Varying a nanobody against an MmcQ/YjbR family protein

The starting design is a 123-residue nanobody that sits against its target, an MmcQ/YjbR family DNA-binding protein from Pseudomonadota, mainly through its CDR3 loop. All structures and binding outcomes here come from computation, not measurement.

Target sequence: MITRSEIFDYAEKKFDAKPDYPFEKFPHYAVLRHSDDDRWFGLVMDVAKDKLGLDGEGTVEVIDIKCHPQKVDDLKSKPGFRPAYHMNKEHWLTVVLDGSVSKDELFALLDESYELTK

Starting nanobody: EVQLVESGGGLVQAGGSLRLFCAASGFTFSSYNMAWLRQAPGKRREWVATILADGSTLYADSVKDRFTISRDNAKNTVSLQMNSLKPEDTAIYFCARSDSDPALQGGGGYDYWGQGTQVTVSS

Residues are numbered sequentially along each chain, not by an antibody scheme. In CDR3, D99 forms a salt bridge with target K66 and hydrogen bonds with target N88 and W92. Binder S100 rests on target W40 and M87, binder D101 pairs with target H86, and binder L104 lies among the target's aromatic rings. The loop's G107 and G108 make backbone hydrogen bonds, and its D111 reaches target R39 and K66. Outside CDR3, binder Y32 bonds to target H91, and framework W113 leans on target D37 and R39.

Each candidate is made from, and compared with, the current lead, which at first is this design.

What does G108F do in CDR3? Computed binding goes down. The glycine's backbone hydrogen-bonds to target W40, while the phenylalanine version cannot be placed reliably on the target. A large ring may interfere with a turn that glycine makes easily.

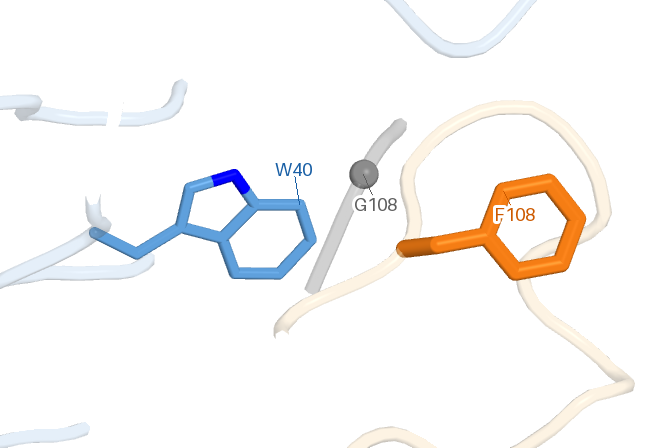
G108F beside target W40, with the old side chain in gray, the new one in orange and the target in blue. In every panel, a dashed line is a polar contact in that particular model; the text follows the consensus of the predictions, so the two can differ.

How does L104I fare? It is predicted to be harmless, though no better, and is not kept. Leucine contacts target F23, F26, W40 and H86. Isoleucine keeps these and adds target Y29, while binder G108 loses its bond to target W40. This aromatic patch seems to accept either aliphatic shape.

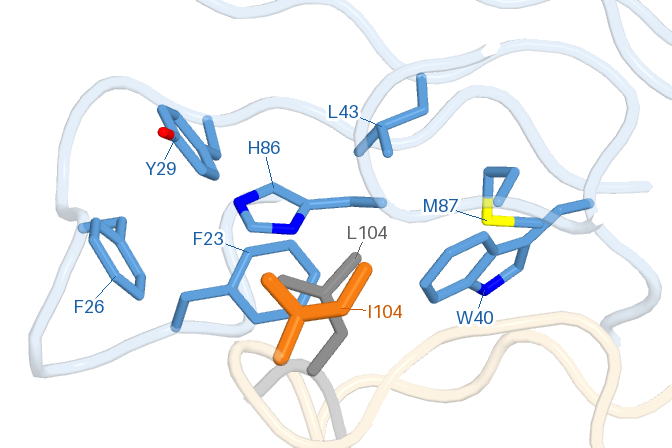
L104I among target F23, F26, Y29, W40 and H86.

What about adding a methyl group with G107A? Computed binding stays about level, so the lead stands. Glycine's backbone bonds to target R33 and W40. Alanine keeps the R33 bond and touches target P22 and F23, but binder positions 107 and 108 both lose their bonds to W40. The gains and losses may cancel.

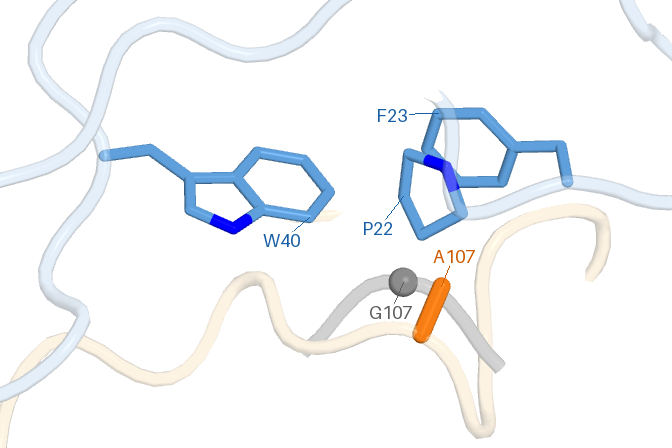
G107A with target P22, F23 and W40.

What happens when S100Y/L104Y/G106F puts more rings into CDR3? The predicted effect is strongly negative. In the lead, S100 and L104 fit against target W40 and its neighbors, and G106 only grazes target P22. The candidate has no dependable modelled position. Crowding is plausible, but no single swap can be blamed.

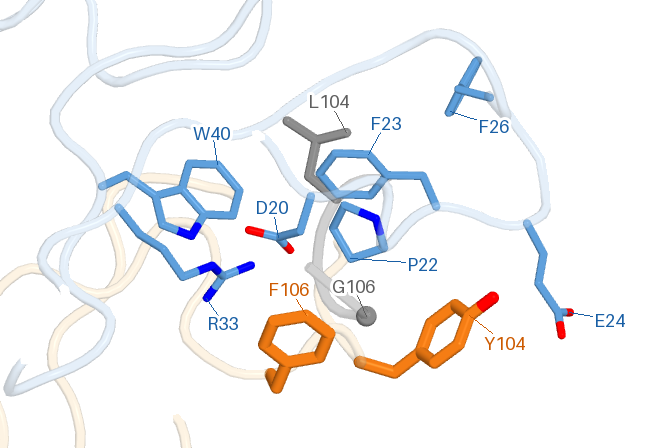
L104Y and G106F laid onto the earlier design's pose, near target P22, F23, F26, R33 and W40.

And L58I/D101P/G106P? This candidate comes out far behind in the prediction. L58, in CDR2, has no lasting contact and G106 has very little, whereas D101 packs against target H86 and hydrogen-bonds to it, including backbone to backbone. After the swaps, the binding arrangement is uncertain, perhaps because the prolines distort CDR3.

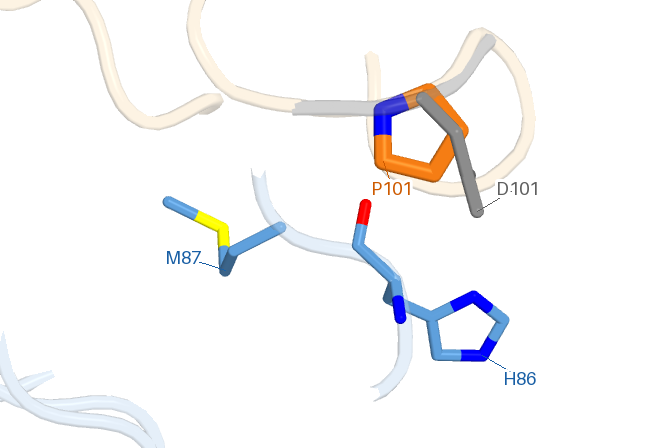
D101P next to target H86 and M87.

What does D101P do alone? It is predicted to be very harmful, and again no convincing complex emerges. Proline lacks a backbone amide hydrogen and restricts the chain's angles, either of which could spoil the pairing with target H86. This swap could by itself account for the previous result.

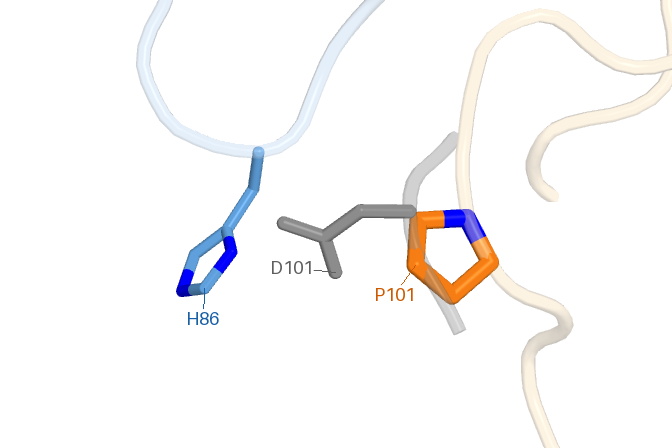
D101P laid onto the earlier design's pose beside target H86.

How does A103E compare? Computed binding goes up sharply, and this candidate becomes the current lead. Alanine only skims target F26 and H86, while the longer glutamate packs against F26. Binder D99 also gains packing with target N88, although binder G108 loses its bond to target W40. Glutamate's methylene groups may cover the ring while its charge stays in water. No new salt bridge appears, and the contacts only partly explain so large a gain.

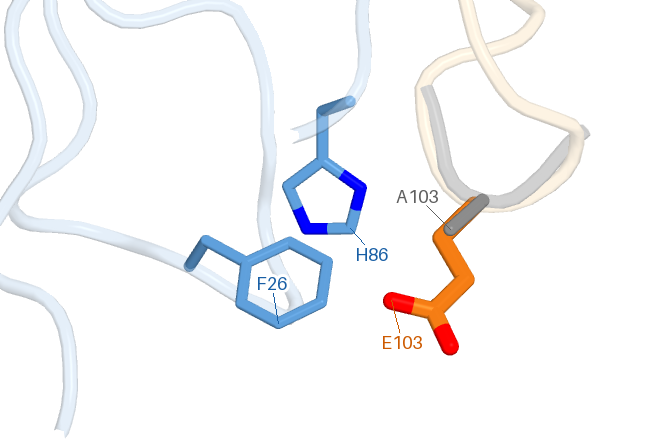
A103E with target F26 and H86.

What follows from F29V/E103V/G108F? The candidate underperforms badly in silico. Position 29 makes no steady contact either way, valine at 103 touches target F26 and H86, and phenylalanine at 108 merely brushes target W40, as glycine does. Binder W113 loses its contact with target D37. Hydrophobic contact at 103 is evidently not enough to carry this combination, though the cause of the drop is not isolated.

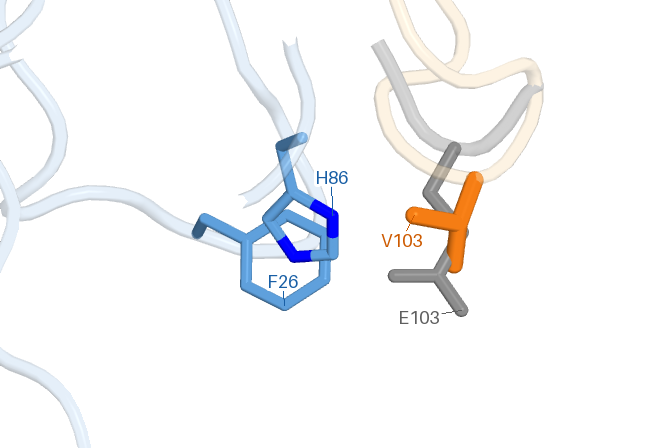
E103V with target F26 and H86.

Where does E103A/G106R/G108F land? It falls far behind in the prediction, and its placement on the target is unresolved. It removes the glutamate that lies on target F26, puts arginine at a position with no steady contact, and repeats G108F. Earlier single swaps argue against both alanine at 103 and phenylalanine at 108, but the arginine's share is unknown.

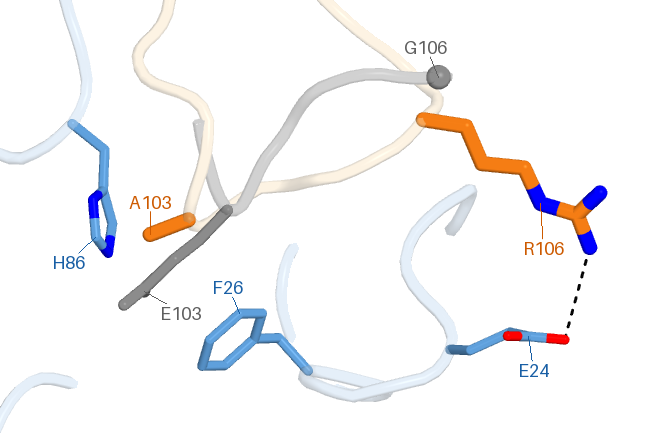
E103A and G106R near target E24, F26 and H86.

What does G107A do with E103 in place? The predicted effect is negative. Alanine again touches target P22 and F23, and this time keeps the backbone bonds to both target R33 and W40, so the contacts do not explain the loss. A swap that is neutral in one background can be costly in another.

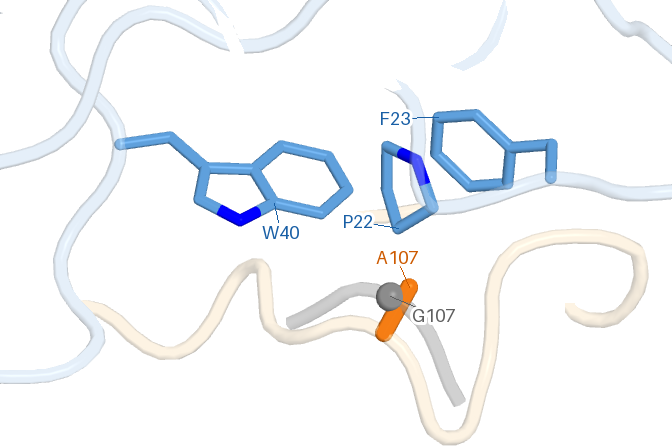
G107A beside target P22, F23 and W40.

How about S100T/G108Y/D111N? Computed binding drops steeply. Threonine keeps serine's contacts with target W40 and M87, but tyrosine finds no steady partner, and asparagine loses the backbone bond to target R39. Binder Y112 gains a hydrogen bond to target K66 as binder D99 loses its salt bridge there. Binder L104 also leaves target W40, and binder G107 releases target R33. Such scattered changes suggest that the loop has shifted.

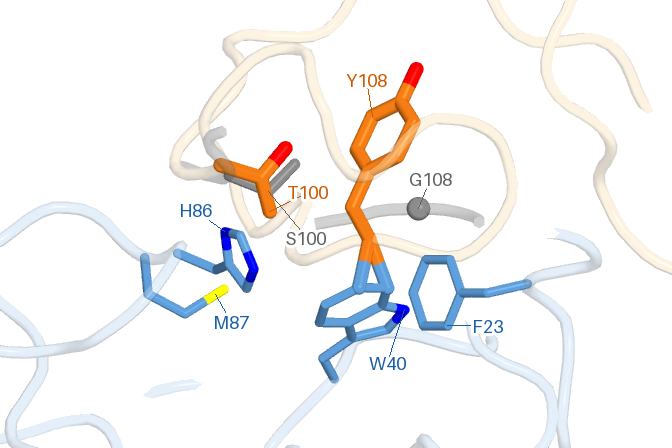
S100T and G108Y with target F23, W40, H86 and M87.

What comes of S100I/G109W/D111W? The combination is predicted to be very harmful. It adds bulk where S100 fits against target W40 and M87, where G109 skirts W40, and where D111 bonds to target R39. No trustworthy pose results, possibly because the loop cannot seat all these larger side chains.

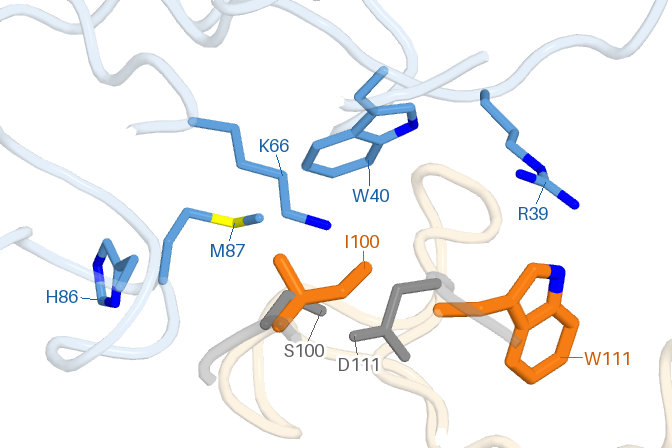
S100I and D111W near target R39, W40, K66, H86 and M87.

How does Y32R/D101S/G108Y perform? It underperforms by a wide margin in silico. Position 32 stays at the fringe near target N88 and H91, serine preserves aspartate's contacts with target H86, and Y108 gains packing and a backbone bond with target W40. However, binder G107 loses its bonds to target R33 and W40, and binder D99 stops packing against target N88. A local gain may be coming at the neighbors' expense.

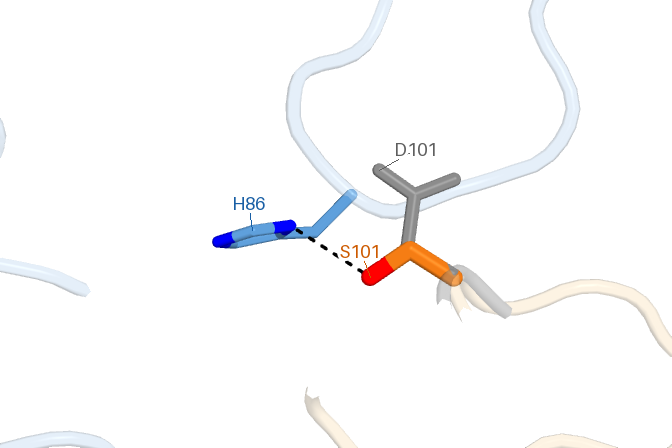
D101S beside target H86.

What if Y110F removes a hydroxyl from CDR3? The swap is predicted to be helpful, and it joins A103E in the current lead. Either ring makes only glancing contact with target R39, and binder D99 loses its packing against target N88, so the contacts offer no clear reason for the gain.

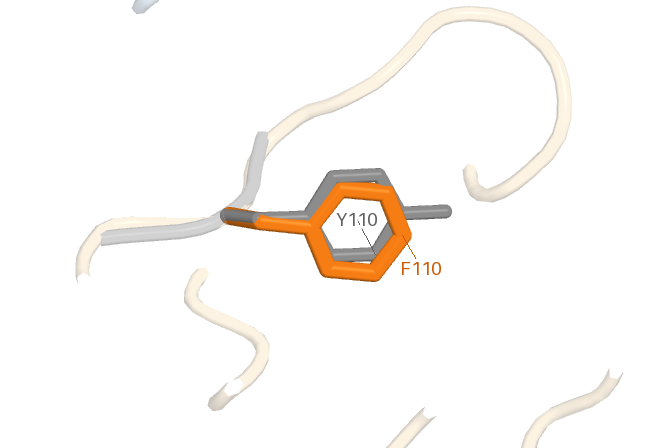
Y110F, with no target residue close enough to be drawn.

What is the effect of Y32H/E103L/G108V? Computed binding goes down heavily. In the lead, Y32 bonds to target H91, E103 lies on target F26 and G108 sits lightly by target W40. The candidate's pose is too uncertain to read contacts from. Losing the glutamate and putting a branched residue at 108 are both plausible causes.

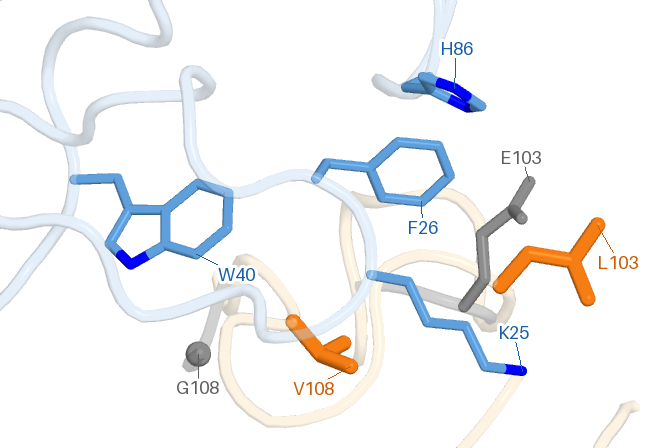
E103L and G108V near target K25, F26, W40 and H86.

What about Y32N/N33D/A53T, in CDR1 and CDR2? This candidate comes out ahead in the prediction and becomes the current lead. Binder Y32's bond to target H91 disappears, and none of the new residues holds a steady target contact. In CDR3, G108 regains its backbone bond to target W40, while S100 and L104 stop packing against that ring. The swaps may act indirectly on how CDR3 sits, and the credit belongs to the group.

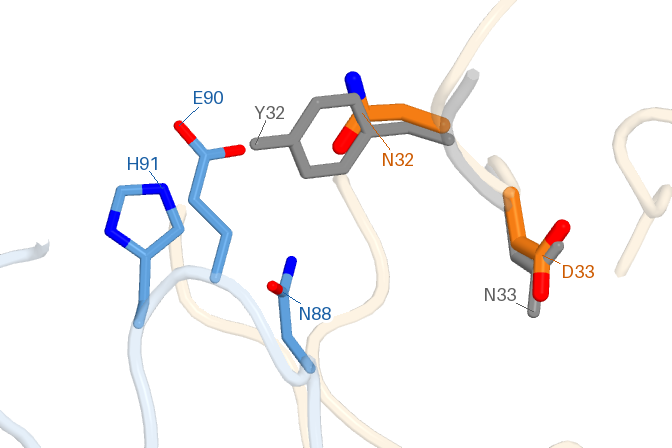
Y32N and N33D with target N88, E90 and H91.

How does D54S fare in CDR2? The predicted effect is neutral, and the swap is not carried forward. Neither aspartate nor serine engages the target steadily, which suggests that this charge matters little.

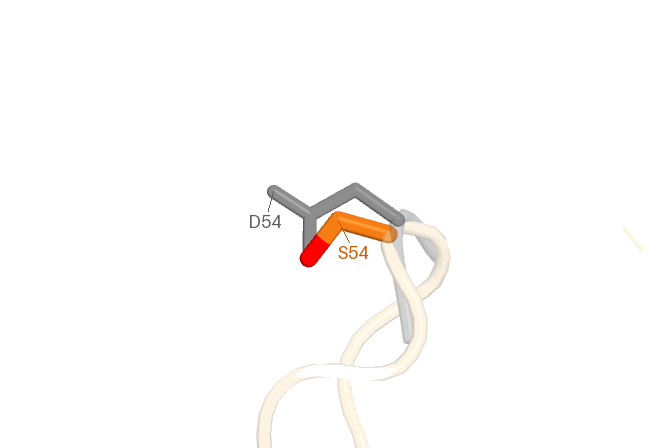
D54S, with no target residue near enough to be drawn.

And E103P? It underperforms in silico. In the current lead, glutamate rests on target F26 and H86, while proline hardly reaches F26, and binder G108 loses its bond to target W40. Proline's short reach and rigid backbone probably suit this spot poorly.

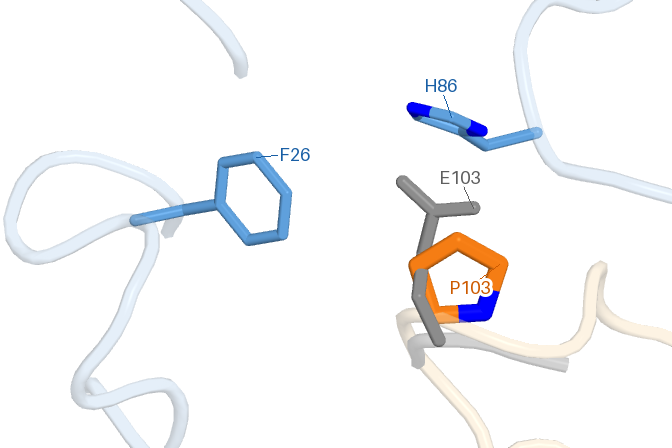
E103P beside target F26 and H86.

The best design overall carries Y32N/N33D/A53T/A103E/Y110F. It comes out far ahead of the start in the prediction, and its interface is modelled with confidence.

Final sequence: EVQLVESGGGLVQAGGSLRLFCAASGFTFSSNDMAWLRQAPGKRREWVATILTDGSTLYADSVKDRFTISRDNAKNTVSLQMNSLKPEDTAIYFCARSDSDPELQGGGGFDYWGQGTQVTVSS

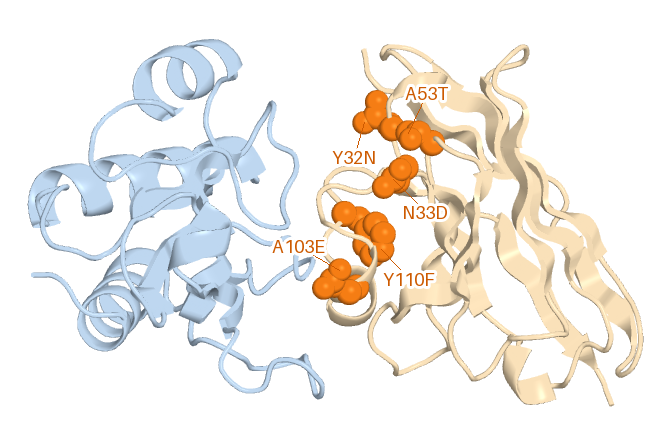
The whole final complex, with the target in pale blue, the binder in pale orange and the side chains that differ from the start as orange spheres.

For this target, the predictions favor a CDR3 that combines polar anchors with aliphatic packing against the target's rings. Binder D99 and D111 supply negative charge to target K66, with D99 also bonding to target N88 and W92, and D111 to target R39. Binder D101 pairs with the backbone of target H86, and the small binder S100 fits against target M87. At binder position 104, leucine or isoleucine suits the patch around target F23, F26, Y29 and H86. At 103, glutamate reaches target F26 and H86 and gives the largest predicted gain of any single swap.

The predictions also favor glycine at binder positions 107 and 108, where the backbone bonds to target W40 and, from 107, to target R33. Phenylalanine at 110 and the Y32N/N33D/A53T group help without clear direct contacts. The framework, never varied here, completes the edge: binder W113 lies on target D37 and R39, binder R45 bonds to the backbone of target D37, and binder R44 forms a salt bridge with target D38 despite sitting near the like-charged target R33.

The swaps to avoid are proline at 101 or 103, phenylalanine at 108, and alanine at 107 once E103 is present. Loading CDR3 with several bulky residues also lowers computed binding, even though the target surface it faces is rich in aromatic rings.